Q: The target is a bacterial glutamate synthase, possibly a single domain of it: MHGNQGMNDAPITFRFKGTAGQSFGVWNAGGLHLRLEGDANDYVGKGMTGGKIVITPPGGSPFATEDSAIIGNTCLYGATGGKLFATGTAGERFAVRNSGAHAVVEGTGDHCCEYMTGGFVCVLGKTGYNFGSGMTGGFAYVLDLDNGFYDRVNHELVEIQRINNEAMEAYRSHLESVLAEYVEETGSEWGQNLLENLDDYLRKFWLVKPKAASLKSLLSSTRANPQ

The starting minibinder is: SLTVPVKSQEELFLVLSIIRDEMAARRKDSGLSLSLEVDFDGDSIKIHVYADDDDDDDDYYEDLAEELLEDLLDAFRENGLEAEI

Predicted structure:
Amino acid sequence: MHGNQGMNDAPITFRFKGTAGQSFGVWNAGGLHLRLEGDANDYVGKGMTGGKIVITPPGGSPFATEDSAIIGNTCLYGATGGKLFATGTAGERFAVRNSGAHAVVEGTGDHCCEYMTGGFVCVLGKTGYNFGSGMTGGFAYVLDLDNGFYDRVNHELVEIQRINNEAMEAYRSHLESVLAEYVEETGSEWGQNLLENLDDYLRKFWLVKPKAASLKSLLSSTRANPQ
Amino acid sequence: SLTVPVKSQEELFLVLSIIRDEMAARRKDSGLSLSLEVDFDGDSIKIHVYADDDDDDDDYYEDLAEELLEDLLDAFRENGLEAEI
């Protein structure tokens, strides 16, 4: 009997180096922790149900990961669980139809979180347009340094709000824990800078959530969604 | 070491799943931690096995590693994968 005990308690880490082609980490599952020092292409983590995928640039590059592509288009498509941390930007259609996976990337193209129903996405930099189109569940954190994010959101089903106030302390605390895990797993210098100076950057973050979702239930559902 | 040609990411997933299942079975039986290091050159996976513990018994760990590699080789071949030590 595969699954509930033993296997998920003792994950196996696989370490890769170089350039992965399309679909790196396709169907990744519980107990599979993939670490790639390099870059990948389209469809990273497509259909992921569990486990963890961590992608970092070669040699722990110290510069401009928020401006440097590390994975391609349509990554995390249709994922239901697991985690994806990538220290660089993703392409278009990131996390489309995600229903439970957690992700941190440092930028995305157009159509991020389209049709997302669960999980969360944290974007530590610039996004493209049509963000959150059709999104009915889950939520996103987005760092908006150029003050242009409001115009990039599809506002039909989602709303955005700041998290730098006392009413949002639970989300601020969660964001801090997400950043801490991201930095621990990736060594991202950009992530570390954000974490160390979060009070200064907090006013630049948006929470993106479905209009119909309550703030309390949304955060609680994330905690009940194991890898 | 063990080398497995991989022709797709779907085959990679199969290879990794087989490794996960074999490692989980051994941890449950022996309580020892073995680690794998995977080198992927775009066409093949090369698997290295080593122990996490700082124990002095290198012969014991070598025997465990060889046994694991042989079991992996058998499992890969049972699944239609071409693998060689």
């Amino acid at each position: 009997m595969h699954g509930n005990q033993g296997m998920n308690d003792a994950p196996i880490t696989f370490r890769f180096k170089g350039t992965a082609g399309q679909s790196f980490g396709v169907w990744n599952a519980g107990g599979l922790h993939l670490r790639l020092e390099g870059d990948a292409n389209d469809y990273v983590g497509k259909g992921m149900t569990g486990g963890k995928i961590v992608i970092t640039p070669p040699g722990g590059s110290p510069f401009a990961t928020e401006d440097s592509a590390i994975i391609g288009n349509t990554c995390l498509y249709g994922a239901t669980g697991g985690k994806l941390f990538a220290t660089g930007t993703a392409g278009e259609r990131f996390a489309v139809r995600n229903s439970g996976a957690h992700a941190v990337v440092e930028g995305t193209g157009d159509h991020c979180c389209e049709y997302m129903t669960g999980g969360f996405v944290c974007v530590l930099g610039k996004t493209g347009y049509n963000f959150g189109s059709g999104m009915t569940g889950g939520f996103a954190y987005v760092l908006d340094l150029d003050n242009g994010f409001y115009d990039r959101v599809n506002h039909e089903l989602v709303e955005i709000q700041r998290i730098n106030n006392e009413a949002m302390e639970a989300y601020r605390s969660h964001l801090e824990s997400v950043l801490a895990e991201y930095v621990e797993e990736t060594g991202s210098e950009w992530g570390q800078n954000l974490l160390e100076n979060l009070d200064d950057y907090l006013r630049k973050f948006w929470l993106v959530k479905p209009k119909a979702a309550s703030l309390k239930s949304l955060l609680s559902s994330t905690r009940a969604n194991p890898q | 070491s063990l080398t497995v040609p991989v022709k797709s990411q779907e085959e990679l997933f199969l290879v990794l799943s087989i490794i996960r299942d074999e490692m989980a079975a051994r941890r449950k039986d022996s309580g020892l931690s073995l680690s794998l290091e995977v080198d992927f050159d775009g066409d093949s996976i090369k698997i290295h096995v080593y122990a996490d513990d700082d124990d002095d018994d290198d012969d014991y760990y070598e025997d465990l590693a060889e046994e694991l590699l042989e079991d992996l080789l058998d499992a890969f071949r049972e699944n239609g994968l071409e693998a060689e030590i």

All structures and outcomes here are computed, not measured. What happens in the first trial, which changes the binder's leucine 16 to asparagine and isoleucine 19 to phenylalanine?

A: It is a large predicted loss. In the binder's first helix, Leu16 rests against the target's Phe14, Leu32 and Leu34, and Ile19 also meets Phe14. The variant has no reliable placement on the target. A polar amide may suit this oily patch poorly, or the new ring may crowd it, but the trial cannot separate the two.

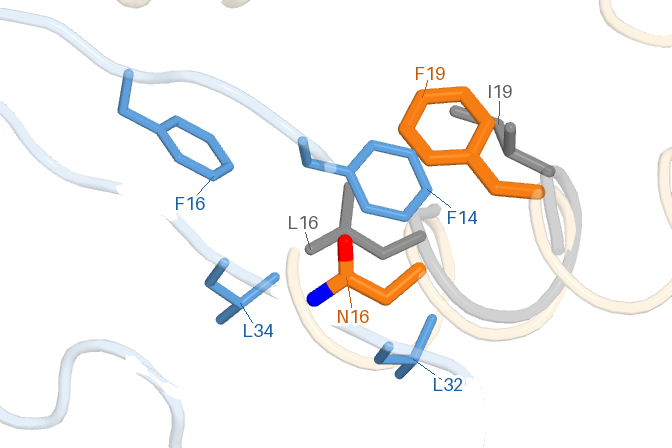
Leucine 16 to asparagine and isoleucine 19 to phenylalanine, overlaid on the earlier pose, with old side chains gray, new ones orange, and target Phe14, Phe16, Leu32 and Leu34 blue. In every panel, a dashed line is a polar contact in that particular model; the text goes by what most predictions agree on, which may be fewer bonds.

Q: What about glutamate 10 to methionine, leucine 12 to tyrosine and alanine 24 to valine?

A: That design ranks far worse than the start. The original residues, all in the first helix, touch the target's Trp27, Phe16 and Met7 respectively. The added bulk at 12 or 24 might not fit, though the new pose is too uncertain to tell.

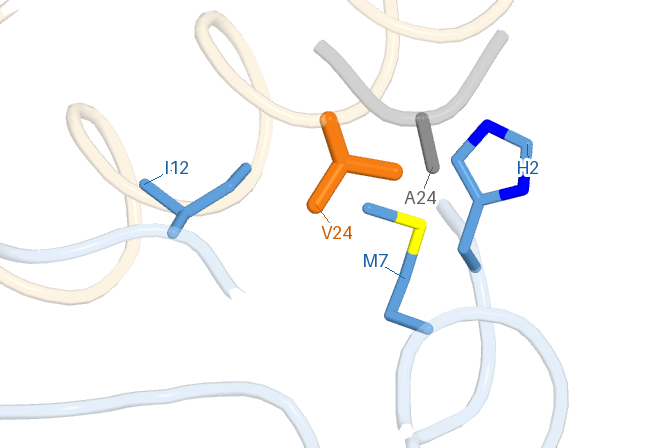
Alanine 24 to valine, with target His2, Met7 and Ile12.

Q: And glutamine 9 to tryptophan, glutamate 10 to valine and aspartate 21 to tyrosine?

A: By the model, it is much less likely to bind. Along the same helix, Gln9 lies against the target's Ser23 and Phe24, Glu10 meets Trp27, and Asp21 only grazes Met7. With these polar side chains made more hydrophobic, no dependable complex emerges, and no single mutation can be blamed.

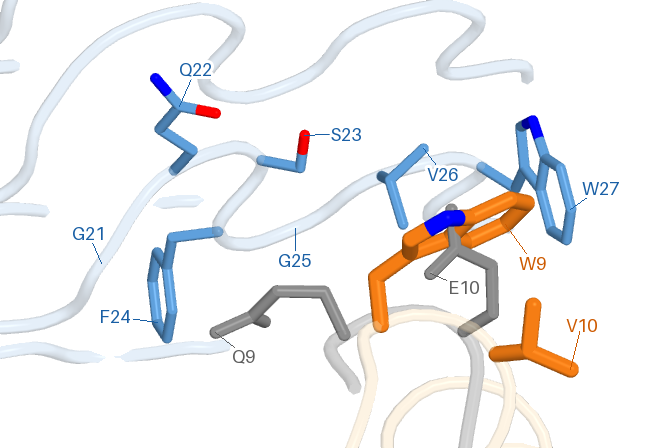
Glutamine 9 to tryptophan and glutamate 10 to valine, overlaid on the earlier pose beside target Ser23, Phe24 and Trp27.

Q: How does aspartate 21 to threonine fare alone?

A: It gives a far poorer predicted binder. Asp21's glancing contact with the target's Met7 does not explain this, and the variant's position is uncertain. Threonine removes a charge and branches close to the backbone, which helices tend to disfavor, but either cause is conjecture.

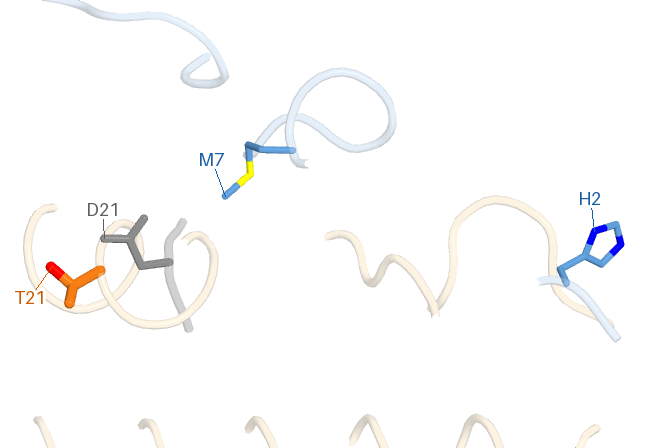
Aspartate 21 to threonine, with target His2 and Met7.

Q: What comes of leucine 12 to phenylalanine with arginine 27 to methionine?

A: Another large predicted loss. The binder's Leu12 sits against the target's Phe16, while Arg27, far along the helix, brushes Ala10, Pro11 and Ile12. The new contacts cannot be trusted. Both aromatic replacements at 12 accompany losses, which could mean limited room, but neither is tested alone.

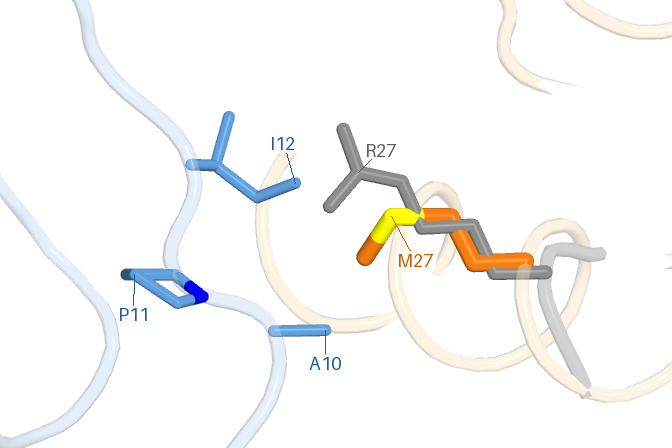
Arginine 27 to methionine, overlaid on the earlier pose near target Ala10, Pro11 and Ile12.

Q: What does phenylalanine 13 to asparagine do?

A: The design ranks worse. Phe13 extends from the first helix to the target's Trp27, Asn28, Ala29 and Leu32, and with asparagine the model finds no convincing arrangement. A small polar side chain probably cannot replace the ring's broad nonpolar surface.

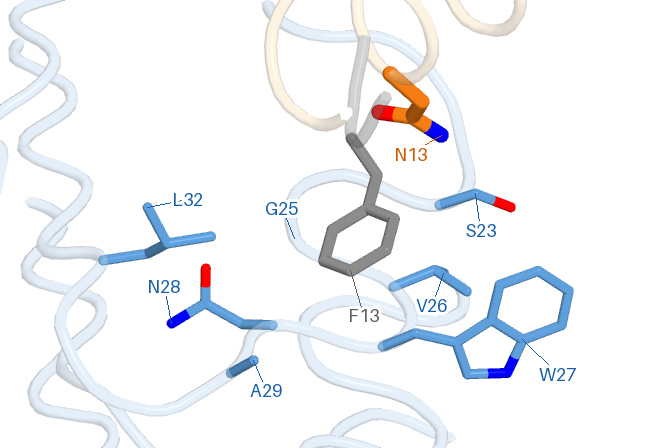
Phenylalanine 13 to asparagine, with target Trp27, Asn28, Ala29 and Leu32.

Q: How about leucine 16 to lysine and serine 17 to histidine?

A: The pair ranks far worse, so the starting design remains the incumbent. Leu16 faces the target's Phe14, Leu32 and Leu34, whereas Ser17 hardly reaches Leu32. Burying a charge among those side chains is a plausible cost, although the pose is unresolved and histidine may contribute.

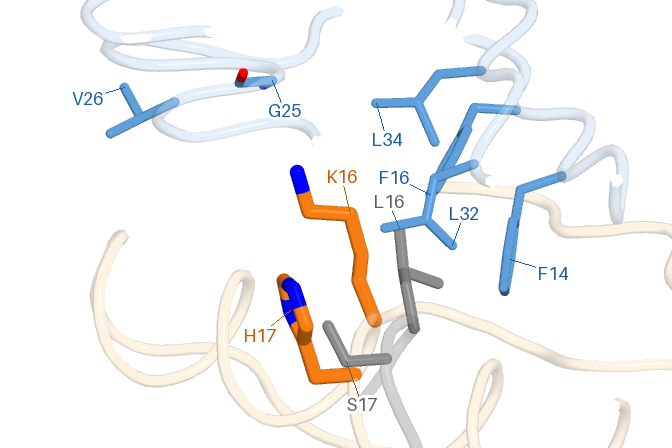
Leucine 16 to lysine and serine 17 to histidine, with target Phe14, Phe16, Leu32 and Leu34.

Q: What follows from serine 1 to glycine and isoleucine 19 to valine?

A: A predicted gain, and this design becomes the incumbent. Position 1 lies in a loop and makes no lasting target contact in either form. Val19 meets the target's Phe14 just as isoleucine does, staying hydrophobic with one carbon fewer. The contacts do not reveal which mutation helps, or why.

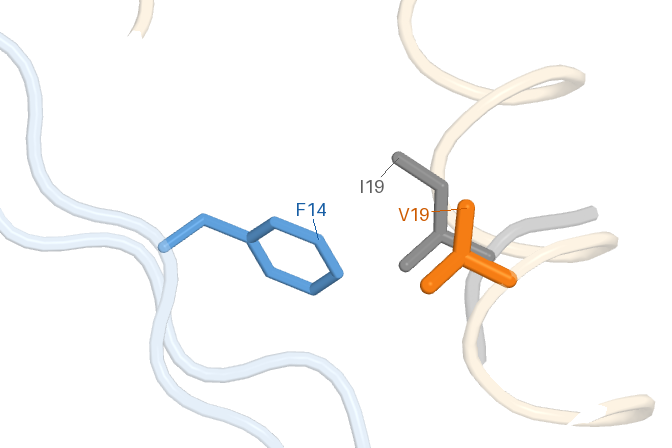
Isoleucine 19 to valine, with target Phe14.

Q: On that incumbent, what of glutamine 9 to proline, leucine 16 to lysine and valine 38 to isoleucine?

A: The result is a much poorer predicted binder. In the incumbent, Gln9 hydrogen-bonds to the backbone of the target's Ala20 and touches Ser23 and Phe24. Leu16 meets the target's Phe14, Phe16 and Leu32, and Val38, on the binder's second strand, meets Phe16. The variant cannot be placed with confidence. Lysine is again a suspect, but proline could disturb the helix and isoleucine adds bulk.

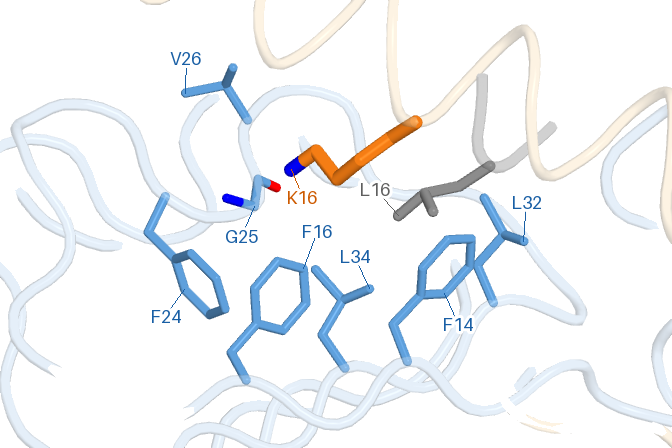
Leucine 16 to lysine, with target Phe14, Phe16, Leu32 and Leu34.

Q: And phenylalanine 13 to asparagine together with lysine 28 to leucine?

A: This ranks far worse than the incumbent. Phe13 again gives up its place against the target's Trp27, Asn28, Ala29 and Leu32, and no clear pose remains. Lys28, late in the first helix, has no consistent target partner. The earlier single mutation implicates the missing ring, though leucine may add to the loss.

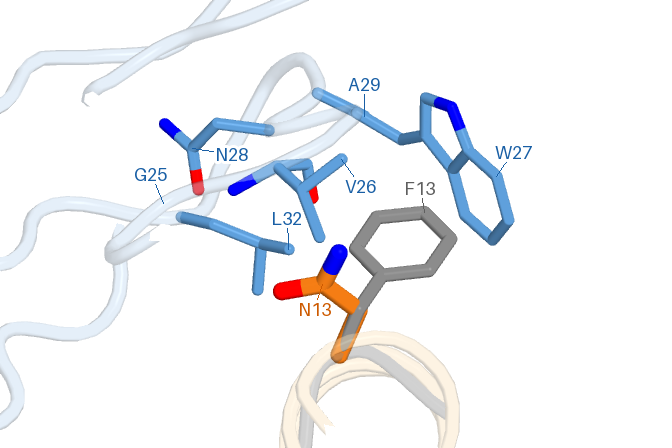
Phenylalanine 13 to asparagine, overlaid on the earlier pose beside target Trp27, Asn28, Ala29 and Leu32.

Q: What happens with arginine 20 to alanine, lysine 28 to arginine and aspartate 39 to glutamate?

A: The model finds it more likely to bind, and all three mutations carry forward. Arg20 lies against the target's Ile12, Gly31 and Leu32 and hydrogen-bonds to the backbone of Gly30; alanine instead touches Ile12 and Phe14. Positions 28 and 39 have no stable target contact before or after.

Elsewhere, the binder's Leu36 and Val38 gain backbone hydrogen bonds with the backbone of the target's Arg15, as paired strands do in a sheet, while Leu12 loses the target's Phe16. Removing the long arginine may let the binder settle against that strand, but no trial isolates it.

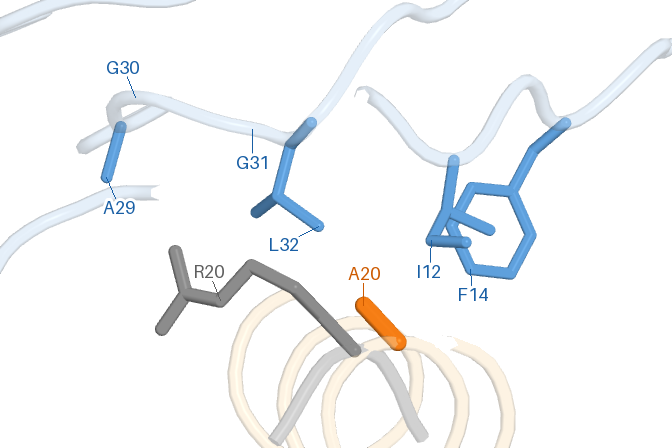
Arginine 20 to alanine, with target Ile12, Phe14, Gly30, Gly31 and Leu32.

Q: How does glutamine 9 to serine compare?

A: It ranks better and is kept. Glutamine leans on the target's Ser23 and Phe24. Serine retains the Ser23 contact and hydrogen-bonds to the backbone of the target's Gln22 and Ser23. Its smaller size, those bonds, or both may suit this loop.

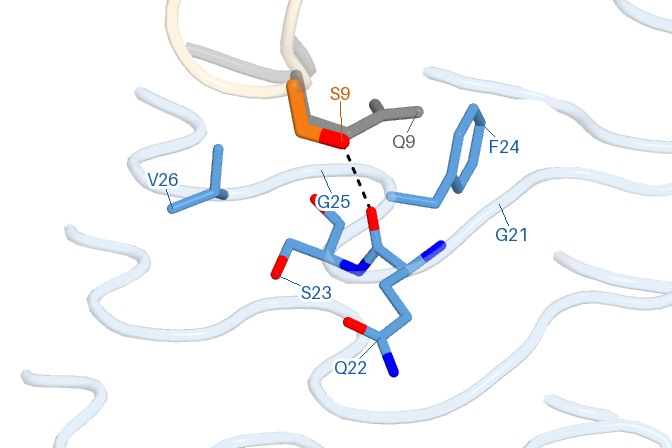
Glutamine 9 to serine, with target Gln22, Ser23 and Phe24.

Q: And phenylalanine 40 to methionine?

A: That is a predicted loss, so phenylalanine stays. From the second strand, its ring reaches the target's Phe16, Thr19, Ala20 and Phe24, while methionine keeps only Phe16. Other contacts shift too: the binder's Leu12 regains the target's Phe16, its Ala20 trades Ile12 for Met7, its Phe13 loses Ala29, and its Leu16 loses Leu34. A broad, rigid ring seems to fill this site better than a flexible chain.

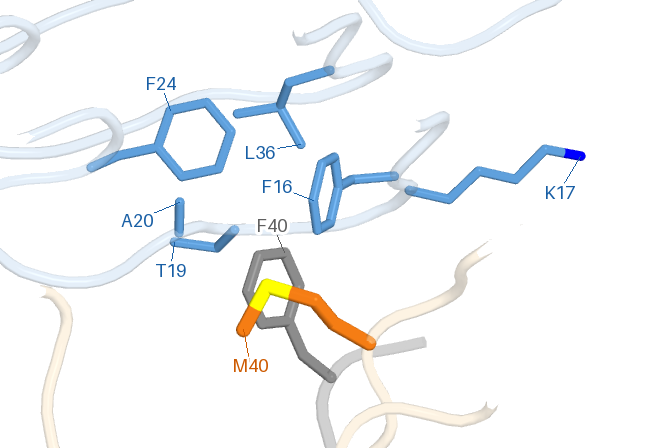
Phenylalanine 40 to methionine, with target Phe16, Thr19, Ala20 and Phe24.

Q: What does glutamate 78 to arginine do?

A: The ranking is essentially unchanged, and the incumbent stands. Neither side chain engages the target from this spot in the second helix, which probably explains why reversing the charge matters so little.

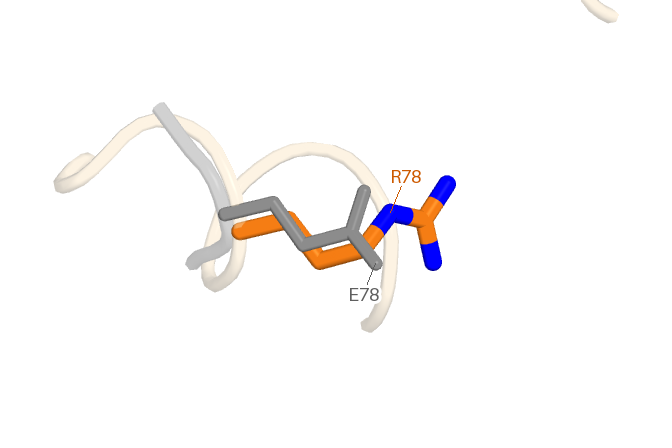
Glutamate 78 to arginine, with no target residue near enough to draw.

Q: What about serine 17 to leucine and methionine 23 to valine?

A: Together they make a better predicted binder, the new incumbent. Leu17 skims the target's Leu32, as serine does, and now also Met7. Val23 keeps methionine's contact with the target's Ile12, and the binder's Ala24 joins it there. A shorter side chain at 23 may let the helix sit closer, but the gain belongs to the pair.

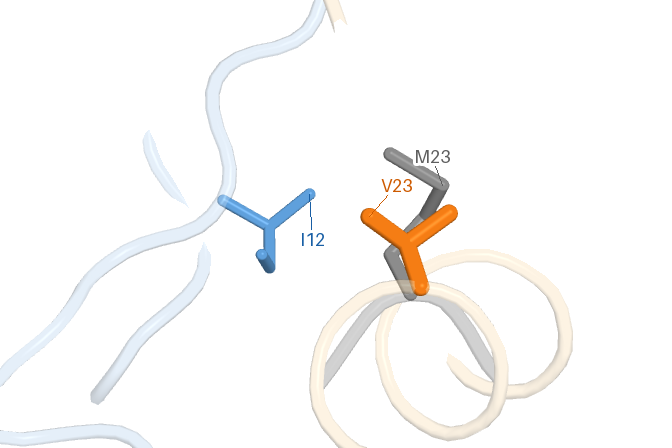
Methionine 23 to valine, with target Ile12.

Q: How do serine 9 to alanine and serine 30 to threonine fare?

A: They rank about level with the incumbent and are not kept. Ala9 still touches the target's Ser23 but lacks serine's hydrogen bond to the Gln22 backbone. Position 30, in the first helix, holds no regular target contact either way. Unless threonine masks a cost, this suggests that small size matters more at 9 than the hydrogen bond.

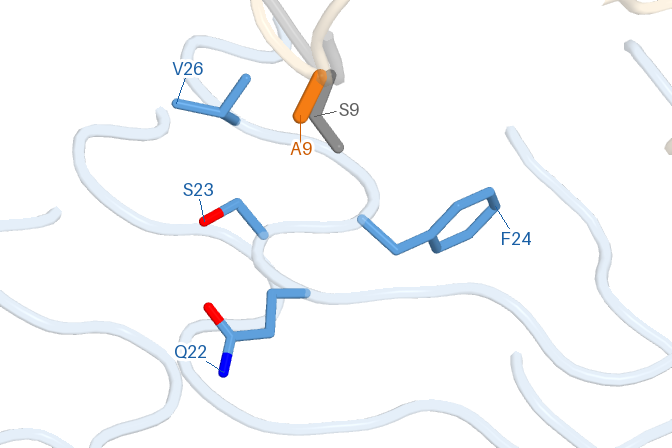
Serine 9 to alanine, with target Gln22, Ser23, Phe24 and Val26.

Q: Which design is best overall?

A: The incumbent, which ranks far better than the start and has a confidently predicted interface: GLTVPVKSSEELFLVLLIVADEVAARRRDSGLSLSLEVEFDGDSIKIHVYADDDDDDDDYYEDLAEELLEDLLDAFRENGLEAEI

It carries serine 1 to glycine, glutamine 9 to serine, serine 17 to leucine, isoleucine 19 to valine, arginine 20 to alanine, methionine 23 to valine, lysine 28 to arginine and aspartate 39 to glutamate.

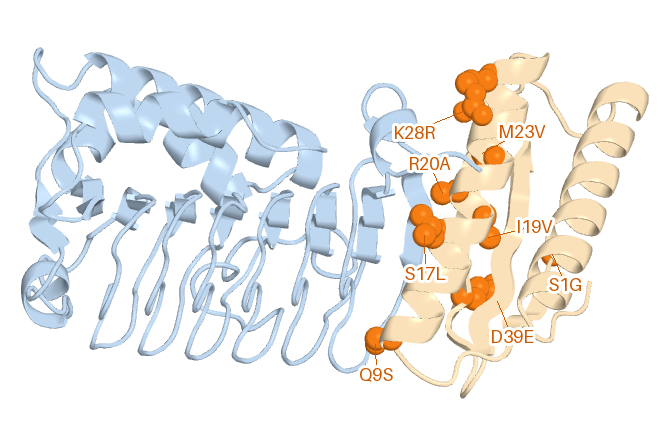
The final complex, with the target pale blue, the binder pale orange and side chains that differ from the start as orange spheres.

Q: What does this target want from a binder?

A: The predictions favor a helix and a strand covering the target's hydrophobic Ile12, Phe14, Phe16, Leu32 and Leu34. On the binder, that means aromatic rings at 13 and 40, each supported by a single mutation, leucine at 16, and compact nonpolar side chains at 19, 20, 23 and 24. The binder's Leu36 and Val38 add nonpolar contact while pairing with the backbone of the target's Arg15. At the edges, a small residue at 9 fits beside the target's Ser23, Glu10 lies against the target's Val26 and Trp27, and Arg27 hydrogen-bonds to the target's backbone at Ala10 and Pro11.

The predictions disfavor giving up either ring, and also threonine in place of Asp21, for unclear reasons. Polar or charged residues at 16 and aromatic ones at 12 look best avoided too, though that evidence comes only from combined mutations.